# Mutating an antibody Fv against a fungal CFEM domain protein

The target is an extracellular membrane CFEM domain-containing protein from Basidiobolus meristosporus CBS 931.73.

Target sequence: MKYFAAKSLASLAVALAVSASEYFPFKYPTPCITECSVKAGQELMAHYTQDSSSPYFMESLGLLCDSENPDQVSFMVKSAECIFDQCDGIADISKLMALEGQICQWYAKHKSD

Starting Fv: VH: EVQLVESGGGLVQPGGSLRLSCAASGFTFSDYWMNWVRQAPGKGLEWVGQIIPLPNAVTTHYAESVKGRFTISRDDSKNSLYLQMNSLKTEDTAVYYCARAKGIGDPGIDYWGQGTTVTVSS VL: DIVMTQTPLSLSVTPGQPASISCKSSQSVQDSGGINRLNWVLQKPGQSPQRLIYEASNRDSGVPDRFSGSGSGTDFTLKISRVEAEDVGVYYCMQSLKGYTFGQGTKLEIK

Structure prediction before any mutation:
């Protein structure tokens, strides 16, 4: 009984990791950028996550990509200021903005799913 | 062709204020990151600050020497960049250049205006 | 702050001879994708600055092929294979990784 439960937990963790990589095909450029974006998101949204397997994932992307979200501007500004201060400044903002354009195109196609 | 034309420079006393303008043409201004760069007489180039367009917003970044005293703004409907300079010091005396960057893909400055001269003297 | 240090600060060259300018940064200007965010800028006498090189080695549009950039991380070089009279001016290196910072400039003159 205990062996079976332990194997089931390990199998579930592997399945979640594989599902995340295929569903959402983007990777954030650096741990520093990720930390800044997560911090900004958590200040604005209690369940903010960048884990694509989370039930809160699409709502979290809405913070970036939904132009009707009242916190979108705050999220973008907070993220950019953190990255400028703590990461590779201008170059990291340049890279992130290119990626976010692609992410928001993906979001627009999948938000009704 | 691409043009950046600065204006609003002049003589001002220490502690005074001045507002610089930059008129842009020949490119889609709203897509570009904009900068102010200055050059003190007989000296090298010094970055002053940057304004980055975001969807429905901007973010600004400043050199430590001007933070809290200078404010960069833009009006995309007028293709214009602005620099509000407050609490001016003699060390702010320089030619001020408007400078653009493509931003996405190329964060470096790719075009400078002609400059406008600010003199801070008692 | 990323400090950019140029050497030499002044250079006097006979026309047709090569010139070389060094730029060293206090920390790497290579971004997380491996791109060197290093630019070379020329300010000719009485003119505004103009970009020559971006990403350490890429010539900007209209820049003659006698200009070449090289280097990585913290050490960069601008070379002019044969100096011409029109090349006179002050050359700056500039990092575009974290804000912008410029070297002190290298004044190029004709002997």
């Amino acid at each position: 009984m205990k062996y079976f439960a332990a194997k089931s937990l390990a199998s579930l963790a592997v399945a979640l990791a594989v599902s995340a990589s295929e569903y959402f095909p983007f990777k954030y450029p650096t741990p520093c950028i990720t930390e800044c974006s997560v911090k900004a998101g958590q200040e604005l949204m209690a369940h903010y996550t960048q884990d694509s397997s989370s039930p809160y994932f699409m709502e979290s992307l809405g913070l970036l990509c939904d132009s009707e979200n009242p916190d979108q501007v705050s999220f973008m500004v907070k993220s950019a200021e953190c990255i400028f201060d703590q990461c590779d400044g201008i170059a990291d903002i340049s890279k992130l903005m290119a990626l976010e354009g692609q992410i928001c195109q993906w979001y627009a196609k999948h938000k009704s799913d | 062709e691409v043009q950046l034309v600065e204006s609003g420079g002049g003589l001002v006393q220490p502690g005074g204020s001045l507002r610089l303008s930059c008129a842009a043409s020949g490119f889609t201004f709203s897509d570009y990151w904009m900068n102010w760069v200055r050059q003190a007489p007989g000296k090298g180039l010094e970055w002053v600050g940057q304004i980055i367009p975001l969807p429905n917003a901007v973010t600004t970044h400043y050199a430590e020497s001007v933070k809290g005293r200078f404010t960069i703004s833009r009006d995309d409907s007028k293709n214009s960049l602005y620099l509000q300079m407050n609490s001016l010091k003699t060390e702010d005396t320089a030619v001020y250049y408007c400078a653009r960057a493509k931003g996405i893909g190329d964060p470096g400055i790719d075009y400078w205006g002609q400059g406008t001269t600010v003199t801070v003297s008692s | 702050d990323i400090v950019m240090t140029q050497t030499p600060l002044s250079l006097s060259v006979t026309p047709g001879q090569p010139a070389s300018i060094s730029c060293k940064s206090s920390q790497s200007v290579q971004d997380s994708g491996g791109i060197n965010r290093l630019n070379w800028v020329l300010q000719k006498p009485g003119q505004s600055p103009q970009r020559l090189i971006y990403e350490a080695s890429n010539r900007d549009s209209g820049v003659p092929d006698r200009f070449s950039g090289s280097g990585s991380g913290t050490d960069f070089t601008l070379k002019i294979s044969r100096v011409e009279a029109e090349d006179v001016g002050v050359y700056y290196c500039m990092q575009s990784l974290k804000g912008y910072t410029f070297g002190q400039g290298t004044k190029l003159e004709i002997k």

The site is mostly helical, running from target Gln72 to Glu100, with a loop at Asp88. Heavy CDR-H1 and CDR-H2 cover a largely hydrophobic surface that includes target Met76, Ile90, Ile93 and Met97, while CDR-H3 lies against Ser94. The light chain meets target Asp88, Ile90, Ala91 and Lys95.

Binder residues are labelled heavy or light and numbered sequentially along each chain. All structures and changes in binding here come from computation, and none has been measured. Each design is compared with the current lead, initially the starting Fv.

## Light Leu97Phe

When it comes to light Leu97Phe, predicted binding gets far worse. This CDR-L3 leucine rests against target Asp88, and its backbone hydrogen-bonds to the backbones of target Ile90 and Ala91. With phenylalanine, the complex cannot be modelled reliably. The rigid ring may be too bulky to let the backbones meet.

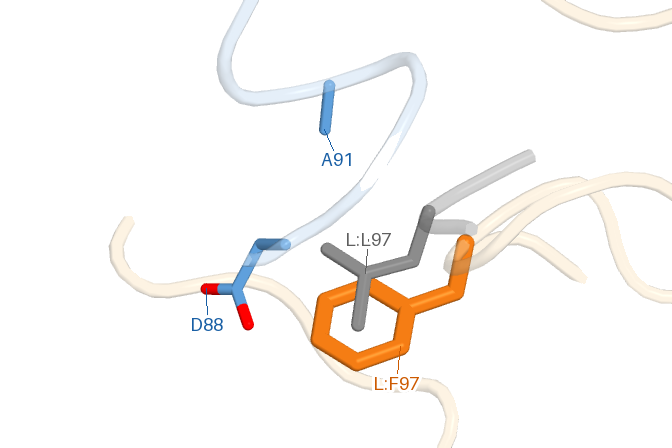
Light Leu97Phe beside target Asp88 and Ala91, with the old side chain gray, the new one orange and target residues blue. The close-ups each come from a single predicted structure, whose polar contacts are dashed; some don't hold up in repeat predictions, and the text doesn't count them.

## Light Gly33Ser

Following light Gly33Ser, computed affinity stays about level with the current lead. Both glycine and serine only graze target Lys95 from CDR-L1, so the added hydroxyl finds no steady partner on the target. The mutation is not kept.

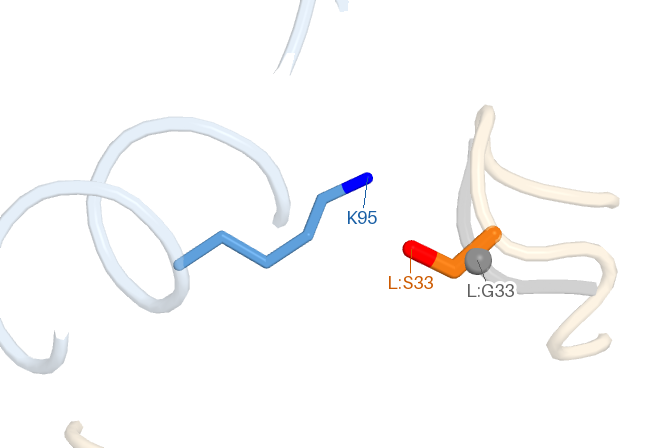
Light Gly33Ser with target Lys95.

## Heavy Gly105His

Heavy Gly105His is predicted to be strongly affinity-lowering. The backbone of this CDR-H3 glycine hydrogen-bonds to target Ser94, whereas the histidine variant has no dependable placement on the target. The loop probably needs the small size or backbone freedom of glycine to approach the helix.

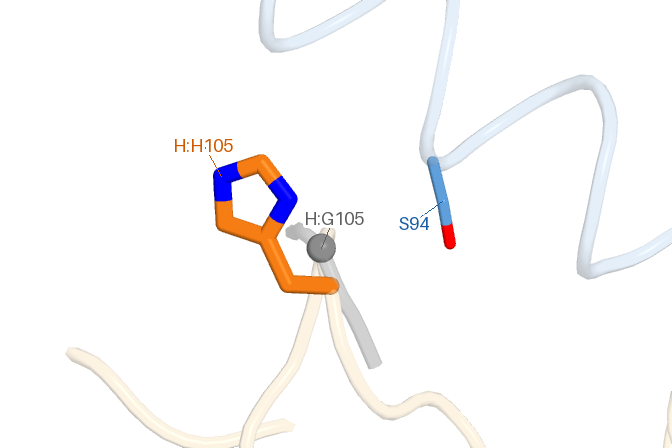
Heavy Gly105His with target Ser94.

## Light Leu97Val

With light Leu97Val, the binder is expected to hold the target much as before. Valine retains the contact with target Asp88 and the backbone bonds to Ile90 and Ala91, and light Ser32 gains a hydrogen bond to target Asp92. A smaller aliphatic residue seems to fit without any net benefit, so leucine stays.

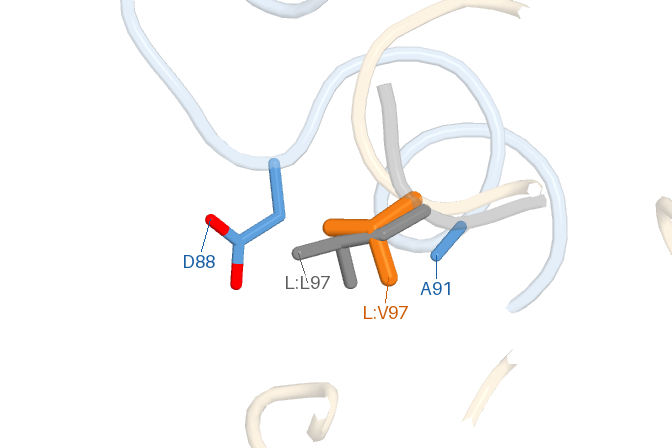
Light Leu97Val with target Asp88 and Ala91.

## Heavy Val58Thr

For heavy Val58Thr, the predicted classification is affinity-neutral. Either residue makes only glancing contact with target Val77 from CDR-H2. Threonine has nearly the shape of valine, and its polarity apparently matters little at so marginal a contact. The current lead is unchanged.

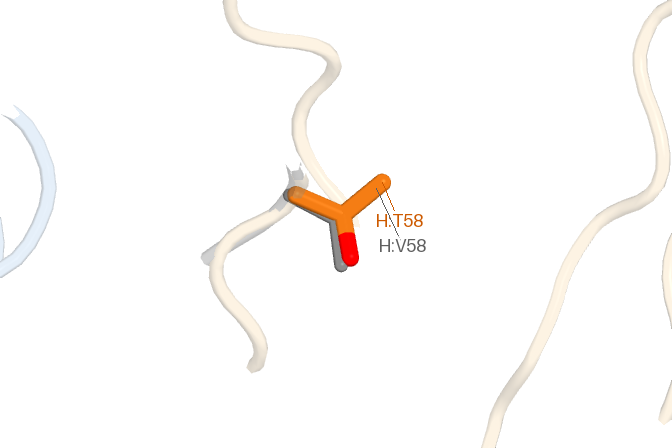
Heavy Val58Thr, with no target residue near enough to draw.

## Light Val29Ile

As for light Val29Ile, modelled binding stays about where it was. Neither residue engages the target consistently from this CDR-L1 position, which suggests that the extra carbon buries nothing at the interface. Valine is retained.

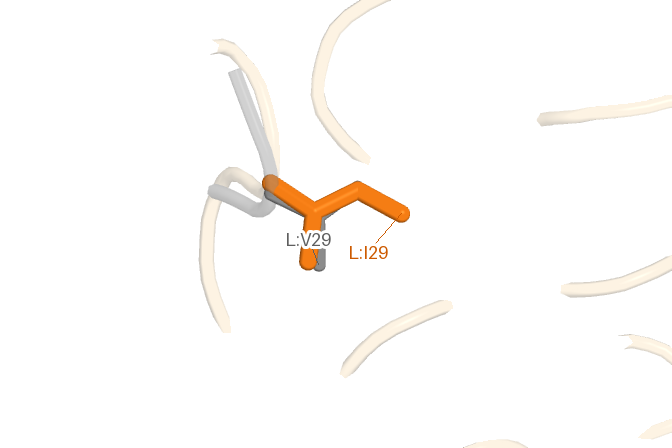
Light Val29Ile, with no target residue within drawing range.

## Light Leu97Tyr

Predicted affinity decreases sharply following light Leu97Tyr. Leucine's contact with target Asp88 and its backbone pairing give way to a complex with no trustworthy arrangement. Tyrosine fares like phenylalanine despite its hydroxyl, while valine is tolerated, pointing to aromatic bulk as the likely problem.

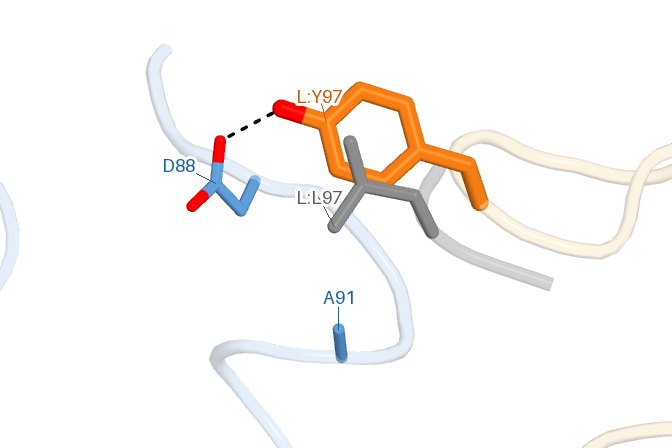
Light Leu97Tyr with target Asp88 and Ala91.

## Heavy Gly105Tyr

Heavy Gly105Tyr is computed to be severely affinity-lowering. As with histidine, no reliable bound structure emerges, so the fate of glycine's hydrogen bond to target Ser94 cannot be seen. Both results fit a tight space against the helix, although small replacements remain untested.

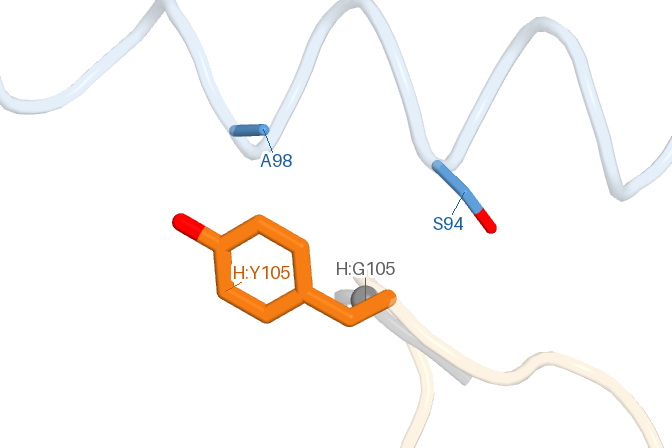
Heavy Gly105Tyr with target Ser94 and Ala98.

## Light Ser32Gly

With light Ser32Gly, the Fv is expected to bind less tightly. Serine hydrogen-bonds to target Lys95, whereas glycine merely brushes target Thr30, Asp88 and Lys95. Light Arg37 gains a contact with target Ala91, but this apparently fails to offset the lost bond or a more flexible CDR-L1. Serine stays.

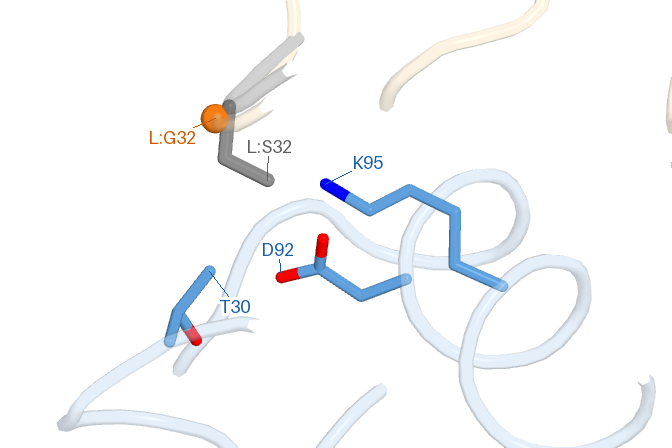
Light Ser32Gly with target Thr30, Asp92 and Lys95.

## Light Gly99Trp

The prediction classes light Gly99Trp as affinity-reducing. Glycine in CDR-L3 hardly reaches target Phe84 and Ile90, and tryptophan settles against both. Elsewhere, however, heavy Ile52 loses target Ile93 and Met97, and heavy Leu54 also loses Met97. The large indole may lever the target away from CDR-H2, costing more than it gains locally.

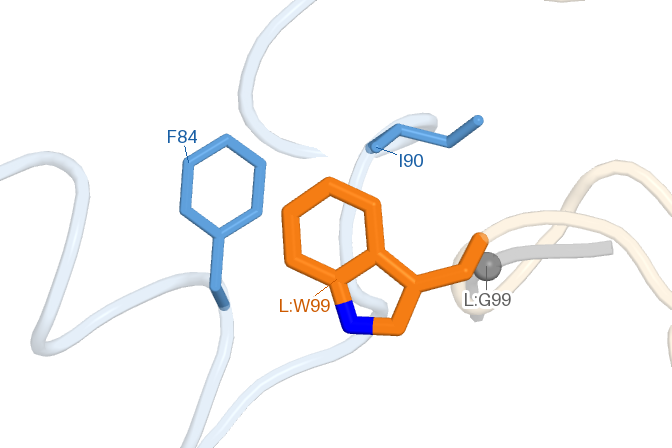
Light Gly99Trp with target Phe84 and Ile90.

## Light Tyr100Phe

In the case of light Tyr100Phe, predicted binding gets worse. Both rings lie against target Ile90 from CDR-L3, so the contacts do not explain why removing the hydroxyl matters. The starting Fv remains the current lead.

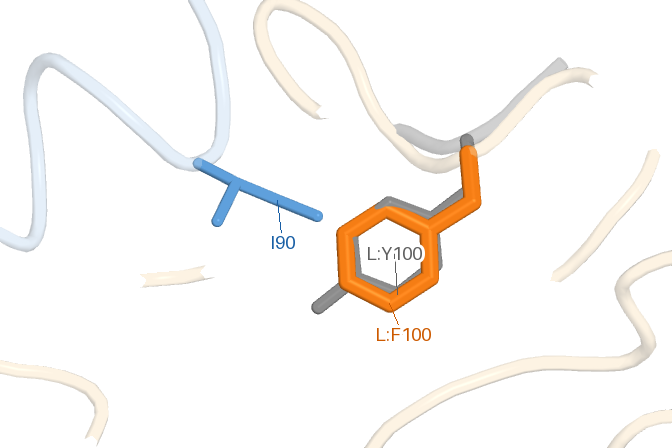
Light Tyr100Phe with target Ile90.

## Light Gly33Asp

Computed affinity increases following light Gly33Asp, and this design becomes the current lead. Aspartate, like glycine, only skims target Lys95. Since neutral serine makes no difference here, longer-range attraction between the carboxylate and the lysine is a plausible cause.

The other contacts do not account for the gain. Light Ser32 loses its hydrogen bond to target Lys95, heavy Pro55 loosens from target Met76, and light Asp31 comes near the similarly charged target Asp88 and Asp92.

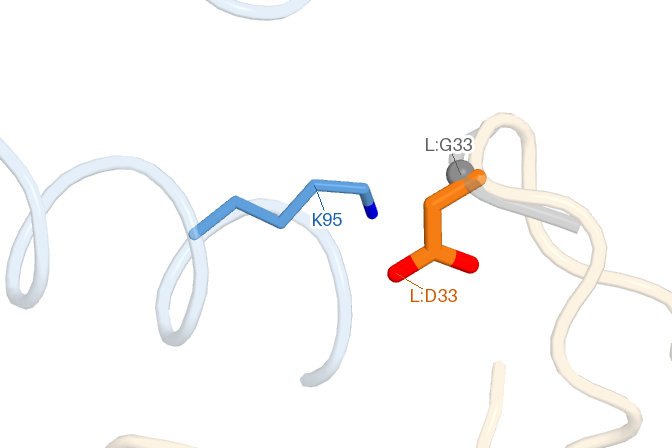
Light Gly33Asp with target Lys95.

## Heavy Pro55Gly

Heavy Pro55Gly is predicted to be affinity-preserving. In the current lead, this CDR-H2 proline makes only faint contact with target Gln72, Val73, Met76 and Glu100, and glycine makes no lasting contact at all. There seems to be little to lose, but nothing is gained, and proline is kept.

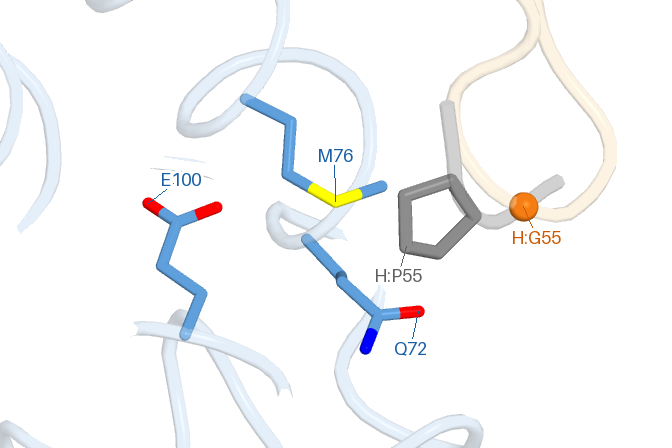
Heavy Pro55Gly with target Gln72, Met76 and Glu100.

## Light Gly99Gln

With light Gly99Gln, the binder is expected to grip the target more tightly, and the mutation joins light Gly33Asp in the current lead. Where glycine just grazes target Ile90, glutamine lies against target Phe84.

Tryptophan also reaches this ring in the earlier background, but glutamine does so without sacrificing heavy-chain contacts. A slimmer, flexible side chain can probably fill the space while leaving the rest of the interface seated.

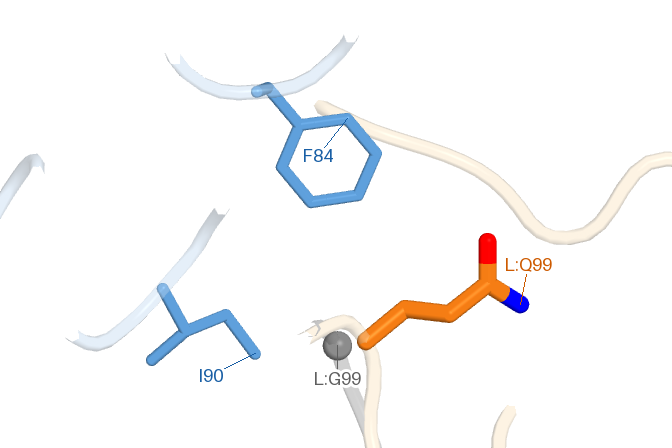
Light Gly99Gln with target Phe84 and Ile90.

## Heavy Pro55Gly alongside light Gln99

On the updated lead, heavy Pro55Gly is classed as neutral for predicted affinity. Proline now sits against target Met76 and Glu100, while glycine keeps only a slight touch on Met76. Even these firmer proline contacts appear to contribute little. The current lead stays as it is.

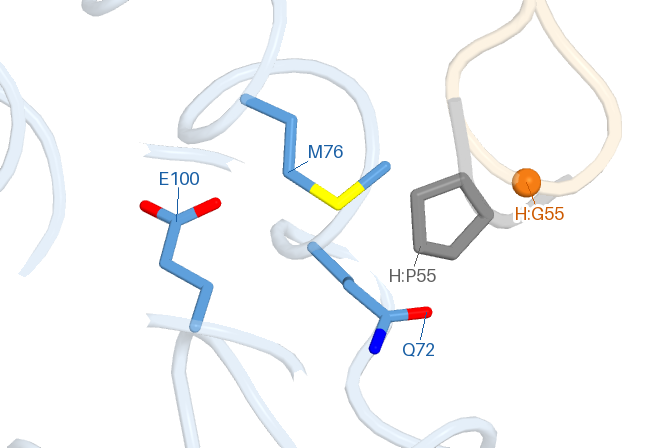
Heavy Pro55Gly near target Gln72, Met76 and Glu100.

## Heavy Asn56Arg

When it comes to heavy Asn56Arg, modelled binding is about the same. Asparagine in CDR-H2 scarcely reaches target Ser67, Gln72 and Val73. Arginine leans on Ser67 and Val73 and hydrogen-bonds to Gln72 and the Ser67 backbone. The cost of desolvating and ordering a long charged side chain may cancel these gains, and the mutation is not adopted.

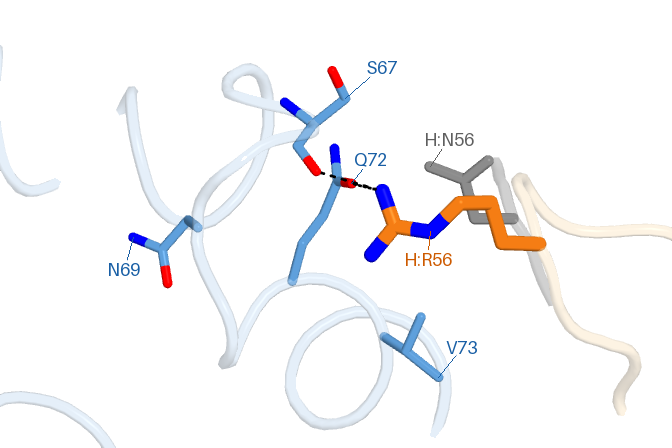
Heavy Asn56Arg with target Ser67, Asn69, Gln72 and Val73.

## Light Leu97Arg

Relative to the current lead, predicted affinity decreases following light Leu97Arg. Arginine keeps leucine's contact with target Asp88 and the backbone bond to Ala91, and adds a salt bridge to Asp88. Light Asp33 settles against target Lys95, light Asp31 no longer crowds target Asp88 and Asp92, and heavy Pro107 trades target Ala91 for Ser94.

Much of this looks favorable, so the contacts leave the decline unexplained. Taken with the other variants here, it suggests a preference for a modest aliphatic side chain. Leucine stays.

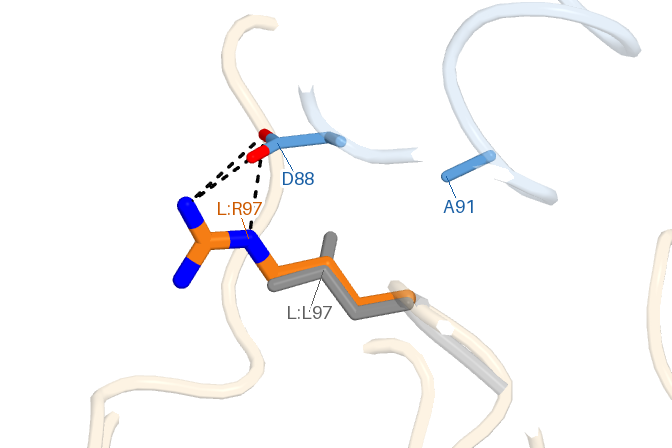
Light Leu97Arg with target Asp88 and Ala91.

## Light Gly33Asp with light Gly99Gln

The best design overall carries light Gly33Asp and light Gly99Gln, and its predicted binding is far better than that of the starting Fv. Its interface is modelled with confidence and includes salt bridges from light Asp31 to target Lys95 and from light Lys98 to target Asp88.

Final Fv: VH: EVQLVESGGGLVQPGGSLRLSCAASGFTFSDYWMNWVRQAPGKGLEWVGQIIPLPNAVTTHYAESVKGRFTISRDDSKNSLYLQMNSLKTEDTAVYYCARAKGIGDPGIDYWGQGTTVTVSS VL: DIVMTQTPLSLSVTPGQPASISCKSSQSVQDSDGINRLNWVLQKPGQSPQRLIYEASNRDSGVPDRFSGSGSGTDFTLKISRVEAEDVGVYYCMQSLKQYTFGQGTKLEIK

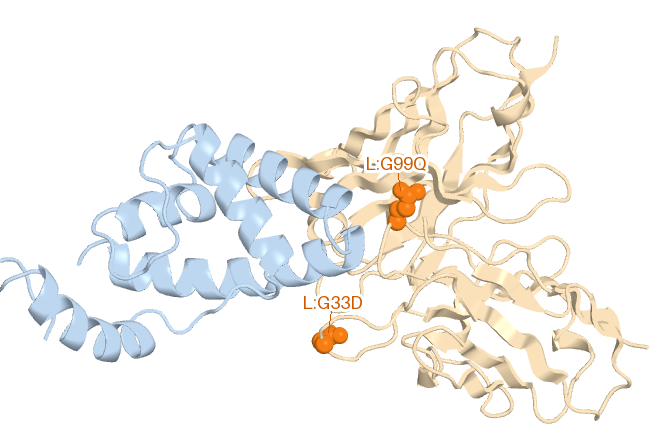
The whole final complex, with the target pale blue, the binder pale orange and the side chains of light Asp33 and Gln99 as orange spheres.

## What this target wants from a binder

The modelled interface centers on hydrophobic coverage of target Ile90, Ile93 and Met97, shared among heavy Trp33, Ile52, Leu54, Ile104 and Pro107 and light Tyr100. Backbone hydrogen bonds tie heavy Gly103 and Gly105 to target Ser94, and light Leu97 to target Ala91.

Among the residues tried, the predictions favor glycine at heavy 105, leucine or valine at light 97, tyrosine at light 100 and serine at light 32. They reward an acidic residue at light 33, near target Lys95, and a slender glutamine at light 99, against target Phe84. The mutations at heavy 55, 56 and 58 and light 29 make little difference, even where they add hydrogen bonds.

The predictions argue most strongly against aromatic rings at heavy 105 and light 97. They also disfavor arginine at light 97 and tryptophan at light 99, both of which gain attractive local contacts while lowering the expected affinity of the whole Fv.